# Fitting an antibody to an acidic helix on a Mop domain

A helix lined with glutamates is an awkward surface to grip. Its carboxylates are comfortable in water, and a binder that covers them must make up for the water it displaces. That is the problem on this bacterial Mop domain-containing protein, approached here with an antibody Fv. All structures and outcomes below are computed predictions, untested at the bench.

Target sequence: MSHLPVSARNQLRGIVEDIRTEGLLAQVRLRVGNELITAVVTREAVEELGLAKGQPAIALIKSTEVLLARDGS

Starting Fv: VH: QVQLVESGPALVKPTQTLTLTCSFSGFGYGLMYMRISWIRQPPGKALEWLALIDWSDNKFYSSSLKTRLTISKDTSKSQVVLTMTNMDPVDTATYYCARLMNLIDDGSLVPYLWGRGTLVTVSS VL: QPVLTQPPSASGTPGQRVTISCSGSSSNIGALSVSWYQQVPGTAPKLLIYGNNRRRSGVPDRFSGSKSATSASLAISGLQSEDEADYYCAAGDSSLPGVTVFGGGTKLTVL

This is the structural model for those sequences.
Amino acid sequence: MSHLPVSARNQLRGIVEDIRTEGLLAQVRLRVGNELITAVVTREAVEELGLAKGQPAIALIKSTEVLLARDGS
Amino acid sequence: QVQLVESGPALVKPTQTLTLTCSFSGFGYGLMYMRISWIRQPPGKALEWLALIDWSDNKFYSSSLKTRLTISKDTSKSQVVLTMTNMDPVDTATYYCARLMNLIDDGSLVPYLWGRGTLVTVSS
Amino acid sequence: QPVLTQPPSASGTPGQRVTISCSGSSSNIGALSVSWYQQVPGTAPKLLIYGNNRRRSGVPDRFSGSKSATSASLAISGLQSEDEADYYCAAGDSSLPGVTVFGGGTKLTVL
């Protein structure tokens, strides 16, 4: 199943490329095709999800949180 | 939001085989990424680790009980199954399943979400 | 399978600070991080501390943990009557993949 039963309409599947921690927070970089998505979540949430470099994950983004800009090219 | 529930309680006779299931409820689509351990506790005694199954179906067993234990996973039913052969009255205990987290710093595996436990009594 | 060593009992009065020790070896506490569990009789264990000194979400800051070499300690400051429970330390073991090594447990009495 490719769609999760949650309210977020943007569900982007990728591979964890990097995890960096500071204090209570973790930065997770998720490779989705040719793009890199950065998420900042709690360190504990990363550990509960069992995320590590090379493992699959899904970025969930509410449509209201997506911003658009014109390409400057 | 994920809950773990052990099957049982159970009454078994010496030499019989115990089969326990750990069922996951809630948003269960994450079972392939879960690490699950079984841990038991005889009445009034300490916790004892039994087995672990990880997300890629690697299995680990207590060295003293290894020949008696089998752990398996059925992701289609959101269940983990523990089988323990040749039960003896000393195996009377509350049996727990627990979900583990994986620590970033050192890879430690930590039971953080426990089922309610199920009493298994082995009659003498 | 190895067992971590804890005192079988501990006690204190309300408002005091108590500590519970946990002793292991170079392959468990010396190599991997320590966690601590509270168990009220008749209930499942509850994770308090993991990663040696990190509190689980929702655990009061009067609970703290520390580790030195092959020993660890749980401290409870401002002791309250509801802290009366059994406490277990735990760690993995670098020589035994997948294991969780538990301590023998400490029964804490609030006087």

Numbering runs sequentially along each chain, without an antibody numbering scheme. Antibody residues are marked heavy-chain or light-chain, and the others belong to the target.

The target helix presents R43, E44, E47 and E48, with G50 in the following loop and Q55 and P56 on a strand beyond. CDR-H3 lies against the helix, joined by light-chain residues in and around CDR-L2. Each candidate is built on, and compared with, the best design so far.

## Heavy-chain N102L

Q: What happens when this CDR-H3 asparagine becomes leucine?

A: N102L is predicted to improve binding and is carried forward. The backbone hydrogen bond to E47 survives, and leucine adds packing against G50. Heavy-chain R35 also gains a hydrogen bond to the G50 backbone. Glycine leaves its main chain exposed, plausibly giving a nonpolar side chain somewhere to rest.

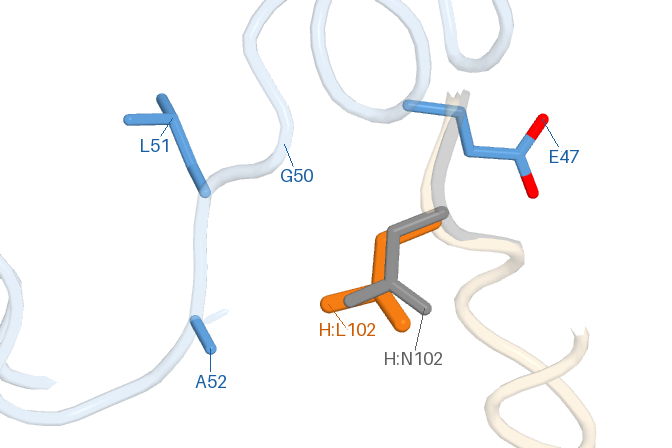
Heavy-chain N102L near E47 and G50, with the old side chain gray, the new one orange and target residues blue. Each close-up shows one of several predicted models, with close polar atoms joined by dashes; the description keeps to bonds found in a majority of the models.

## Heavy-chain M101L/L102R

Q: How do leucine and arginine fare side by side in CDR-H3?

A: The pair is predicted to impair binding and is dropped. Heavy-chain R102 keeps the leucine's contacts and reaches A52, but branched heavy-chain L101 only grazes E47 and E48, where methionine packed. Light-chain R56 also loses its salt bridge to E48. Either substitution could be responsible.

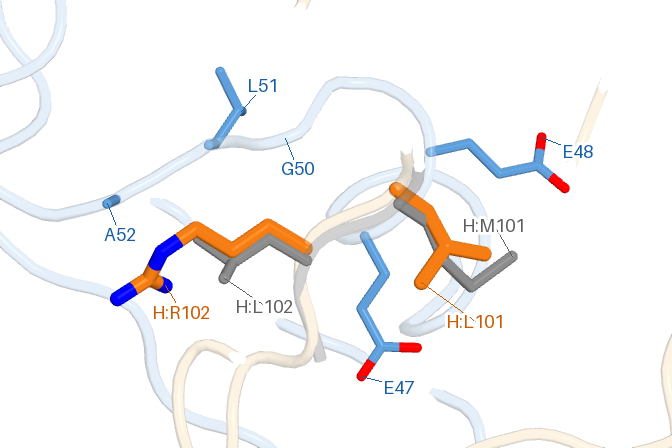
Heavy-chain M101L/L102R with target E47, E48, G50 and A52.

## Heavy-chain Y112F with light-chain Y50K

Q: What comes of replacing a tyrosine in each chain?

A: This candidate is predicted to be advantageous, and both substitutions stay. Heavy-chain F112 packs on E48 as tyrosine did. In the framework, light-chain K50 still lies against E44 but turns a hydrogen bond into a salt bridge, while light-chain R56 gives up its own bridge to E44. Charge pairing is an appealing explanation, though neither substitution is tried alone.

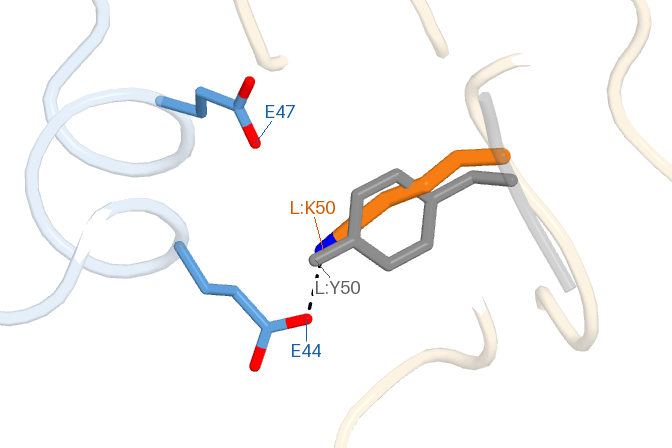
Light-chain Y50K beside target E44 and E47.

## Heavy-chain Y33T

Q: Can threonine stand in for this CDR-H1 tyrosine?

A: Y33T is predicted to be tolerated, with no clear gain, so tyrosine stays. The ring rests on P56, whereas threonine merely brushes Q55. Aromatic rings often pair well with proline, but this pairing seems to contribute little.

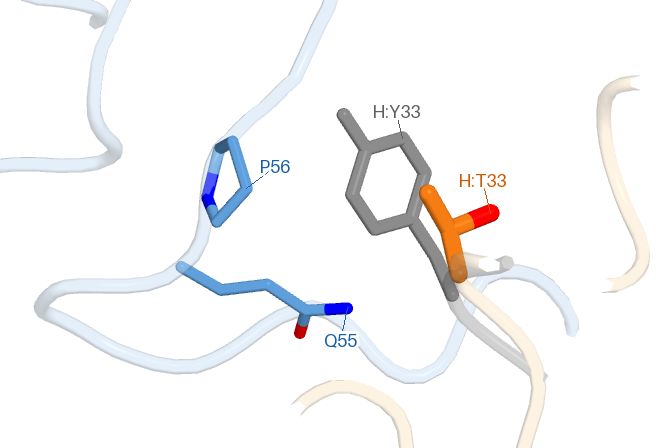
Heavy-chain Y33T with target Q55 and P56.

## Heavy-chain M101Y with light-chain R54A

Q: What if a CDR-H3 residue grows while a CDR-L2 residue shrinks?

A: The combination is predicted to be severely damaging and is set aside. Heavy-chain Y101 keeps the packing on E47 and E48 and hydrogen-bonds to E44. Light-chain A54, however, loses arginine's salt bridge to E47 and its contact with R43. Light-chain K50 gains a bridge to E47, but light-chain R56 and S57 lose their polar links to the helix. The disrupted network may outweigh the new contacts.

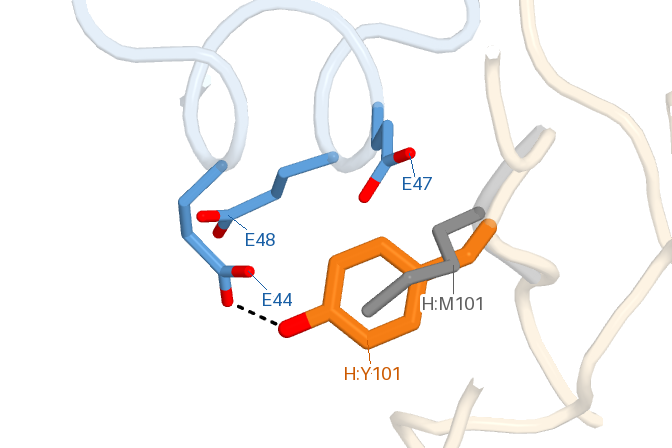
Heavy-chain M101Y with target E44, E47 and E48.

## Heavy-chain Y29S/D105L

Q: How does serine in CDR-H1 combine with leucine in CDR-H3?

A: Predicted binding weakens, and neither is kept. Heavy-chain S29 loses tyrosine's packing on target L4. Heavy-chain L105 hardly reaches R43, with which aspartate formed a salt bridge. Leaving that arginine without its partner is a plausible cost, although the two effects are not separated.

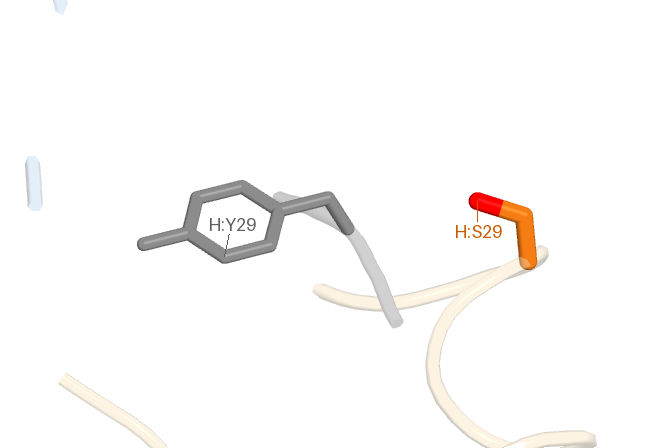
Heavy-chain Y29S, with the old binder overlaid on the new pose and no target residue near enough to draw.

## Heavy-chain L102E/F112L

Q: What do glutamate and leucine do at these CDR-H3 positions?

A: Together they are predicted to impair binding greatly and are discarded. The original side chains packed on G50 and E48, but this candidate has no reliable modelled placement, so its contacts cannot be read. Extra negative charge near an acidic helix is one suspect.

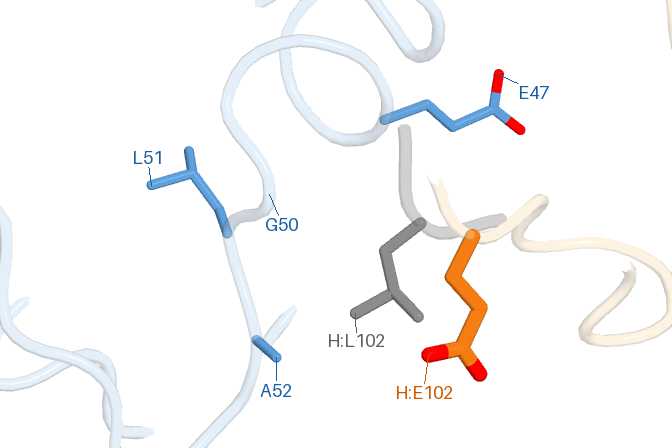
Heavy-chain L102E with target E47, G50, L51 and A52.

## Heavy-chain Y29H

Q: What about histidine at this CDR-H1 position?

A: Predicted binding is essentially unchanged, and tyrosine remains. Packing on target L4 gives way to glancing contact with S2 and L4, suggesting that a firm hold on the target's N-terminus matters little.

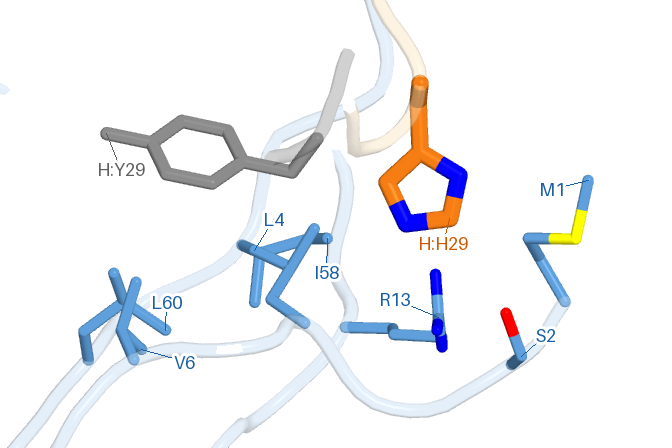
Heavy-chain Y29H near target S2 and L4.

## Heavy-chain L103V with light-chain R54P

Q: How do valine in CDR-H3 and proline in CDR-L2 perform?

A: This pair is predicted to be damaging and is left behind. The shorter heavy-chain V103 scarcely meets E47, where leucine packed. Light-chain P54 gives up the salt bridge to that same glutamate. A new bridge from light-chain K50 to E47 apparently does not compensate.

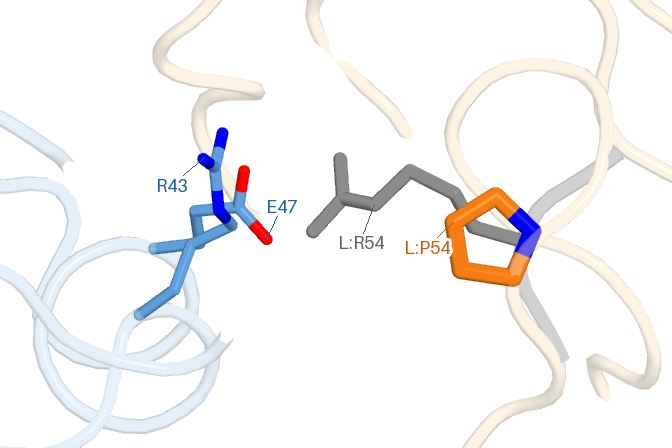
Light-chain R54P with target R43 and E47.

## Heavy-chain L103F

Q: What if this leucine becomes phenylalanine?

A: L103F is predicted to impair binding sharply, so leucine stays. The ring still packs on E47, and light-chain K50 gains a salt bridge there. These contacts do not explain the drop, but a broad, rigid ring may fit poorly.

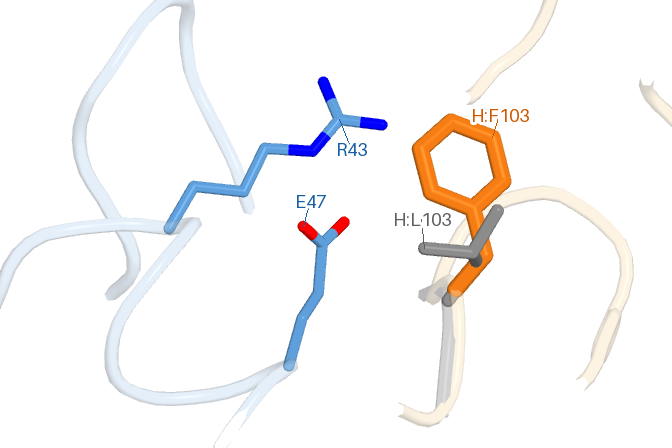
Heavy-chain L103F beside target R43 and E47.

## Heavy-chain L103Y

Q: And tyrosine at the same position?

A: A large loss of binding is predicted here too, and the substitution is not adopted. Tyrosine packs on E47, while light-chain K50 bridges to E47 and stops packing on E44. The hydroxyl offers no rescue, consistent with a problem of ring shape or size.

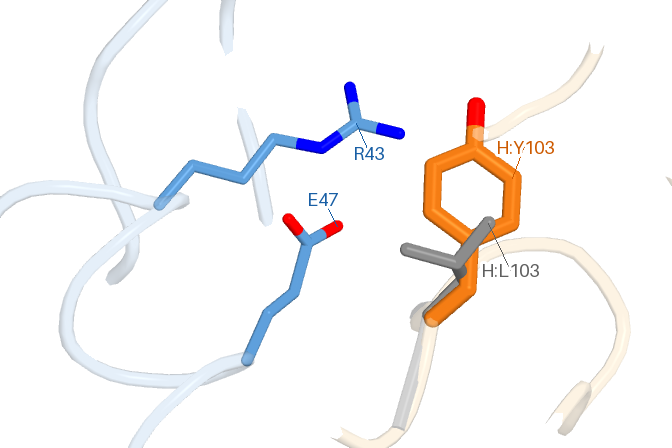
Heavy-chain L103Y beside target R43 and E47.

## Heavy-chain Y29R

Q: How does a positive charge fare in CDR-H1?

A: Y29R is predicted to be neutral and is not retained. Arginine lets go of target L4 and finds no lasting partner. The position looks permissive, which points toward D105L as the likelier cost in heavy-chain Y29S/D105L.

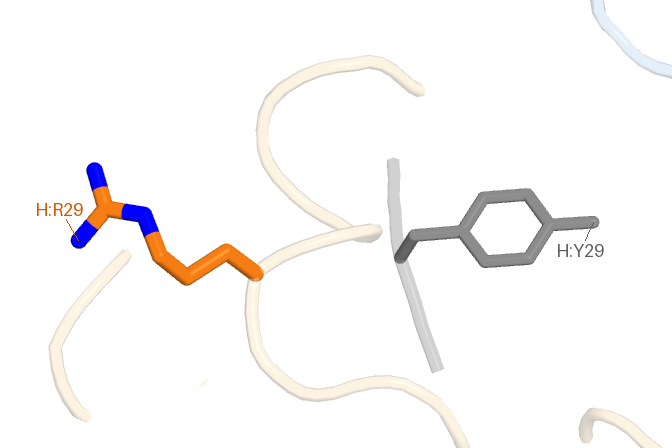
Heavy-chain Y29R, with the old binder superimposed on the new pose and no target residue within drawing range.

## Heavy-chain L103W/I104L

Q: What follows from tryptophan next to an isoleucine-to-leucine swap?

A: The candidate is predicted to be strongly damaging and is dropped. Heavy-chain W103 packs on R43 as well as E47. Heavy-chain L104 still touches V46 and E47 but loses isoleucine's packing on I19 and T21 and its backbone hydrogen bond to E47. Light-chain R54 also loses its bridge to E47. Since other rings at heavy-chain 103 fare badly alone, the cost of I104L itself is uncertain.

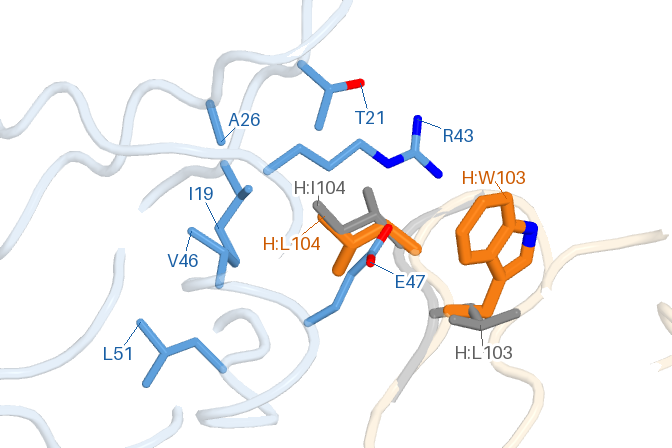
Heavy-chain L103W/I104L with target I19, T21, R43, V46 and E47.

## Heavy-chain W55H with light-chain G92N

Q: What do histidine in CDR-H2 and asparagine in CDR-L3 bring?

A: They are predicted to improve binding, and both are carried forward. Tryptophan packed on Q55 and P56, while the smaller heavy-chain H55 hydrogen-bonds to Q55, a sensible match for a polar residue. Light-chain 92 makes no persistent target contact before or after, but an indirect contribution cannot be excluded.

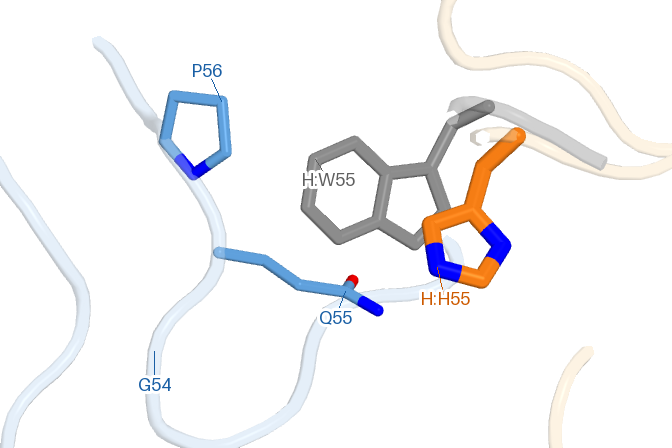
Heavy-chain W55H with target G54, Q55 and P56.

## Heavy-chain L102E

Q: What does this glutamate do on its own?

A: L102E is predicted to impair binding severely, so leucine is kept. The backbone bond to E47 persists, but packing on G50 disappears, as do the hydrogen bonds from heavy-chain R35 to G50 and heavy-chain H55 to Q55. Heavy-chain F27 picks up contact with P5. Lost packing and repulsion from the acidic helix could both contribute.

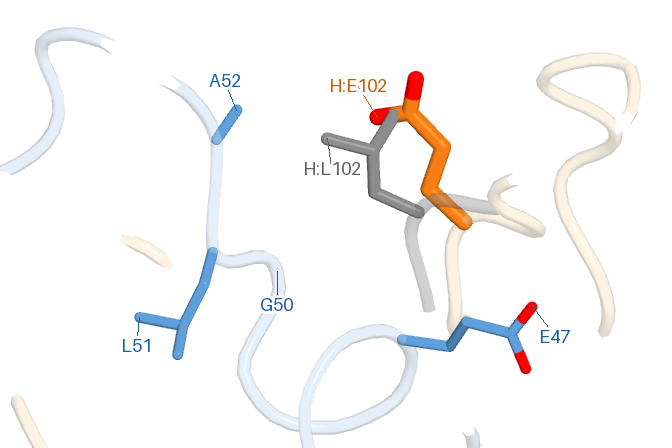
Heavy-chain L102E near target E47 and G50.

## Heavy-chain D105T with light-chain K50N

Q: What happens when two charged residues become neutral?

A: The change is predicted to be damaging and is not kept. Heavy-chain T105 only skims R43, and light-chain N50 loses touch with E44, so each forfeits a salt bridge. Light-chain R56 resumes its bridge to E44, apparently without making up the loss.

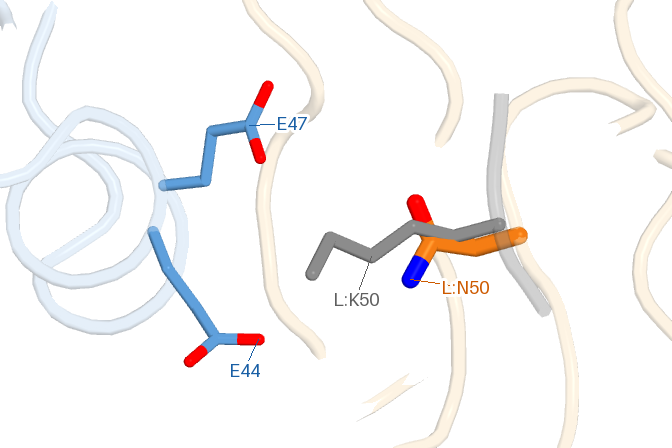
Light-chain K50N with target E44 and E47.

## The resulting design

The best design overall carries heavy-chain W55H/N102L/Y112F and light-chain Y50K/G92N. It is predicted to bind far better than the starting Fv, with moderate confidence in the modelled interface.

Final Fv: VH: QVQLVESGPALVKPTQTLTLTCSFSGFGYGLMYMRISWIRQPPGKALEWLALIDHSDNKFYSSSLKTRLTISKDTSKSQVVLTMTNMDPVDTATYYCARLMLLIDDGSLVPFLWGRGTLVTVSS VL: QPVLTQPPSASGTPGQRVTISCSGSSSNIGALSVSWYQQVPGTAPKLLIKGNNRRRSGVPDRFSGSKSATSASLAISGLQSEDEADYYCAANDSSLPGVTVFGGGTKLTVL

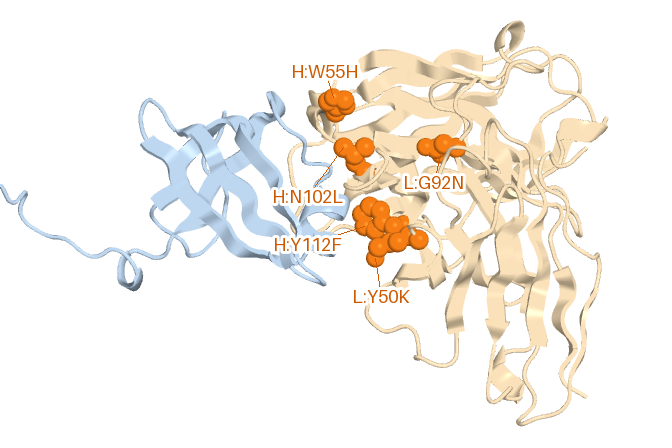
The whole final complex, with the target pale blue, the binder pale orange and side chains that differ from the start as orange spheres.

## What this target wants from a binder

The predictions favor a close nonpolar fit along the helix. Heavy-chain M101, L103, I104 and F112 pack around E47 and E48, with heavy-chain I104 extending to T21 and V46, and heavy-chain L102 covers G50. Hydrogen bonds involving the backbone on either side help position CDR-H3.

They also favor complementary charges around that packing: light-chain K50, R54 and R56 facing E44, E47 and E48 respectively, and heavy-chain D105 facing R43. Histidine at heavy-chain 55 appears to suit Q55. These preferences are less certain, because they rest on contacts and paired substitutions.

Heavy-chain 29 and 33 look forgiving. The clearest things to avoid, according to the predictions, are glutamate at heavy-chain 102 and aromatic rings at heavy-chain 103, where leucine is the favored choice in both cases.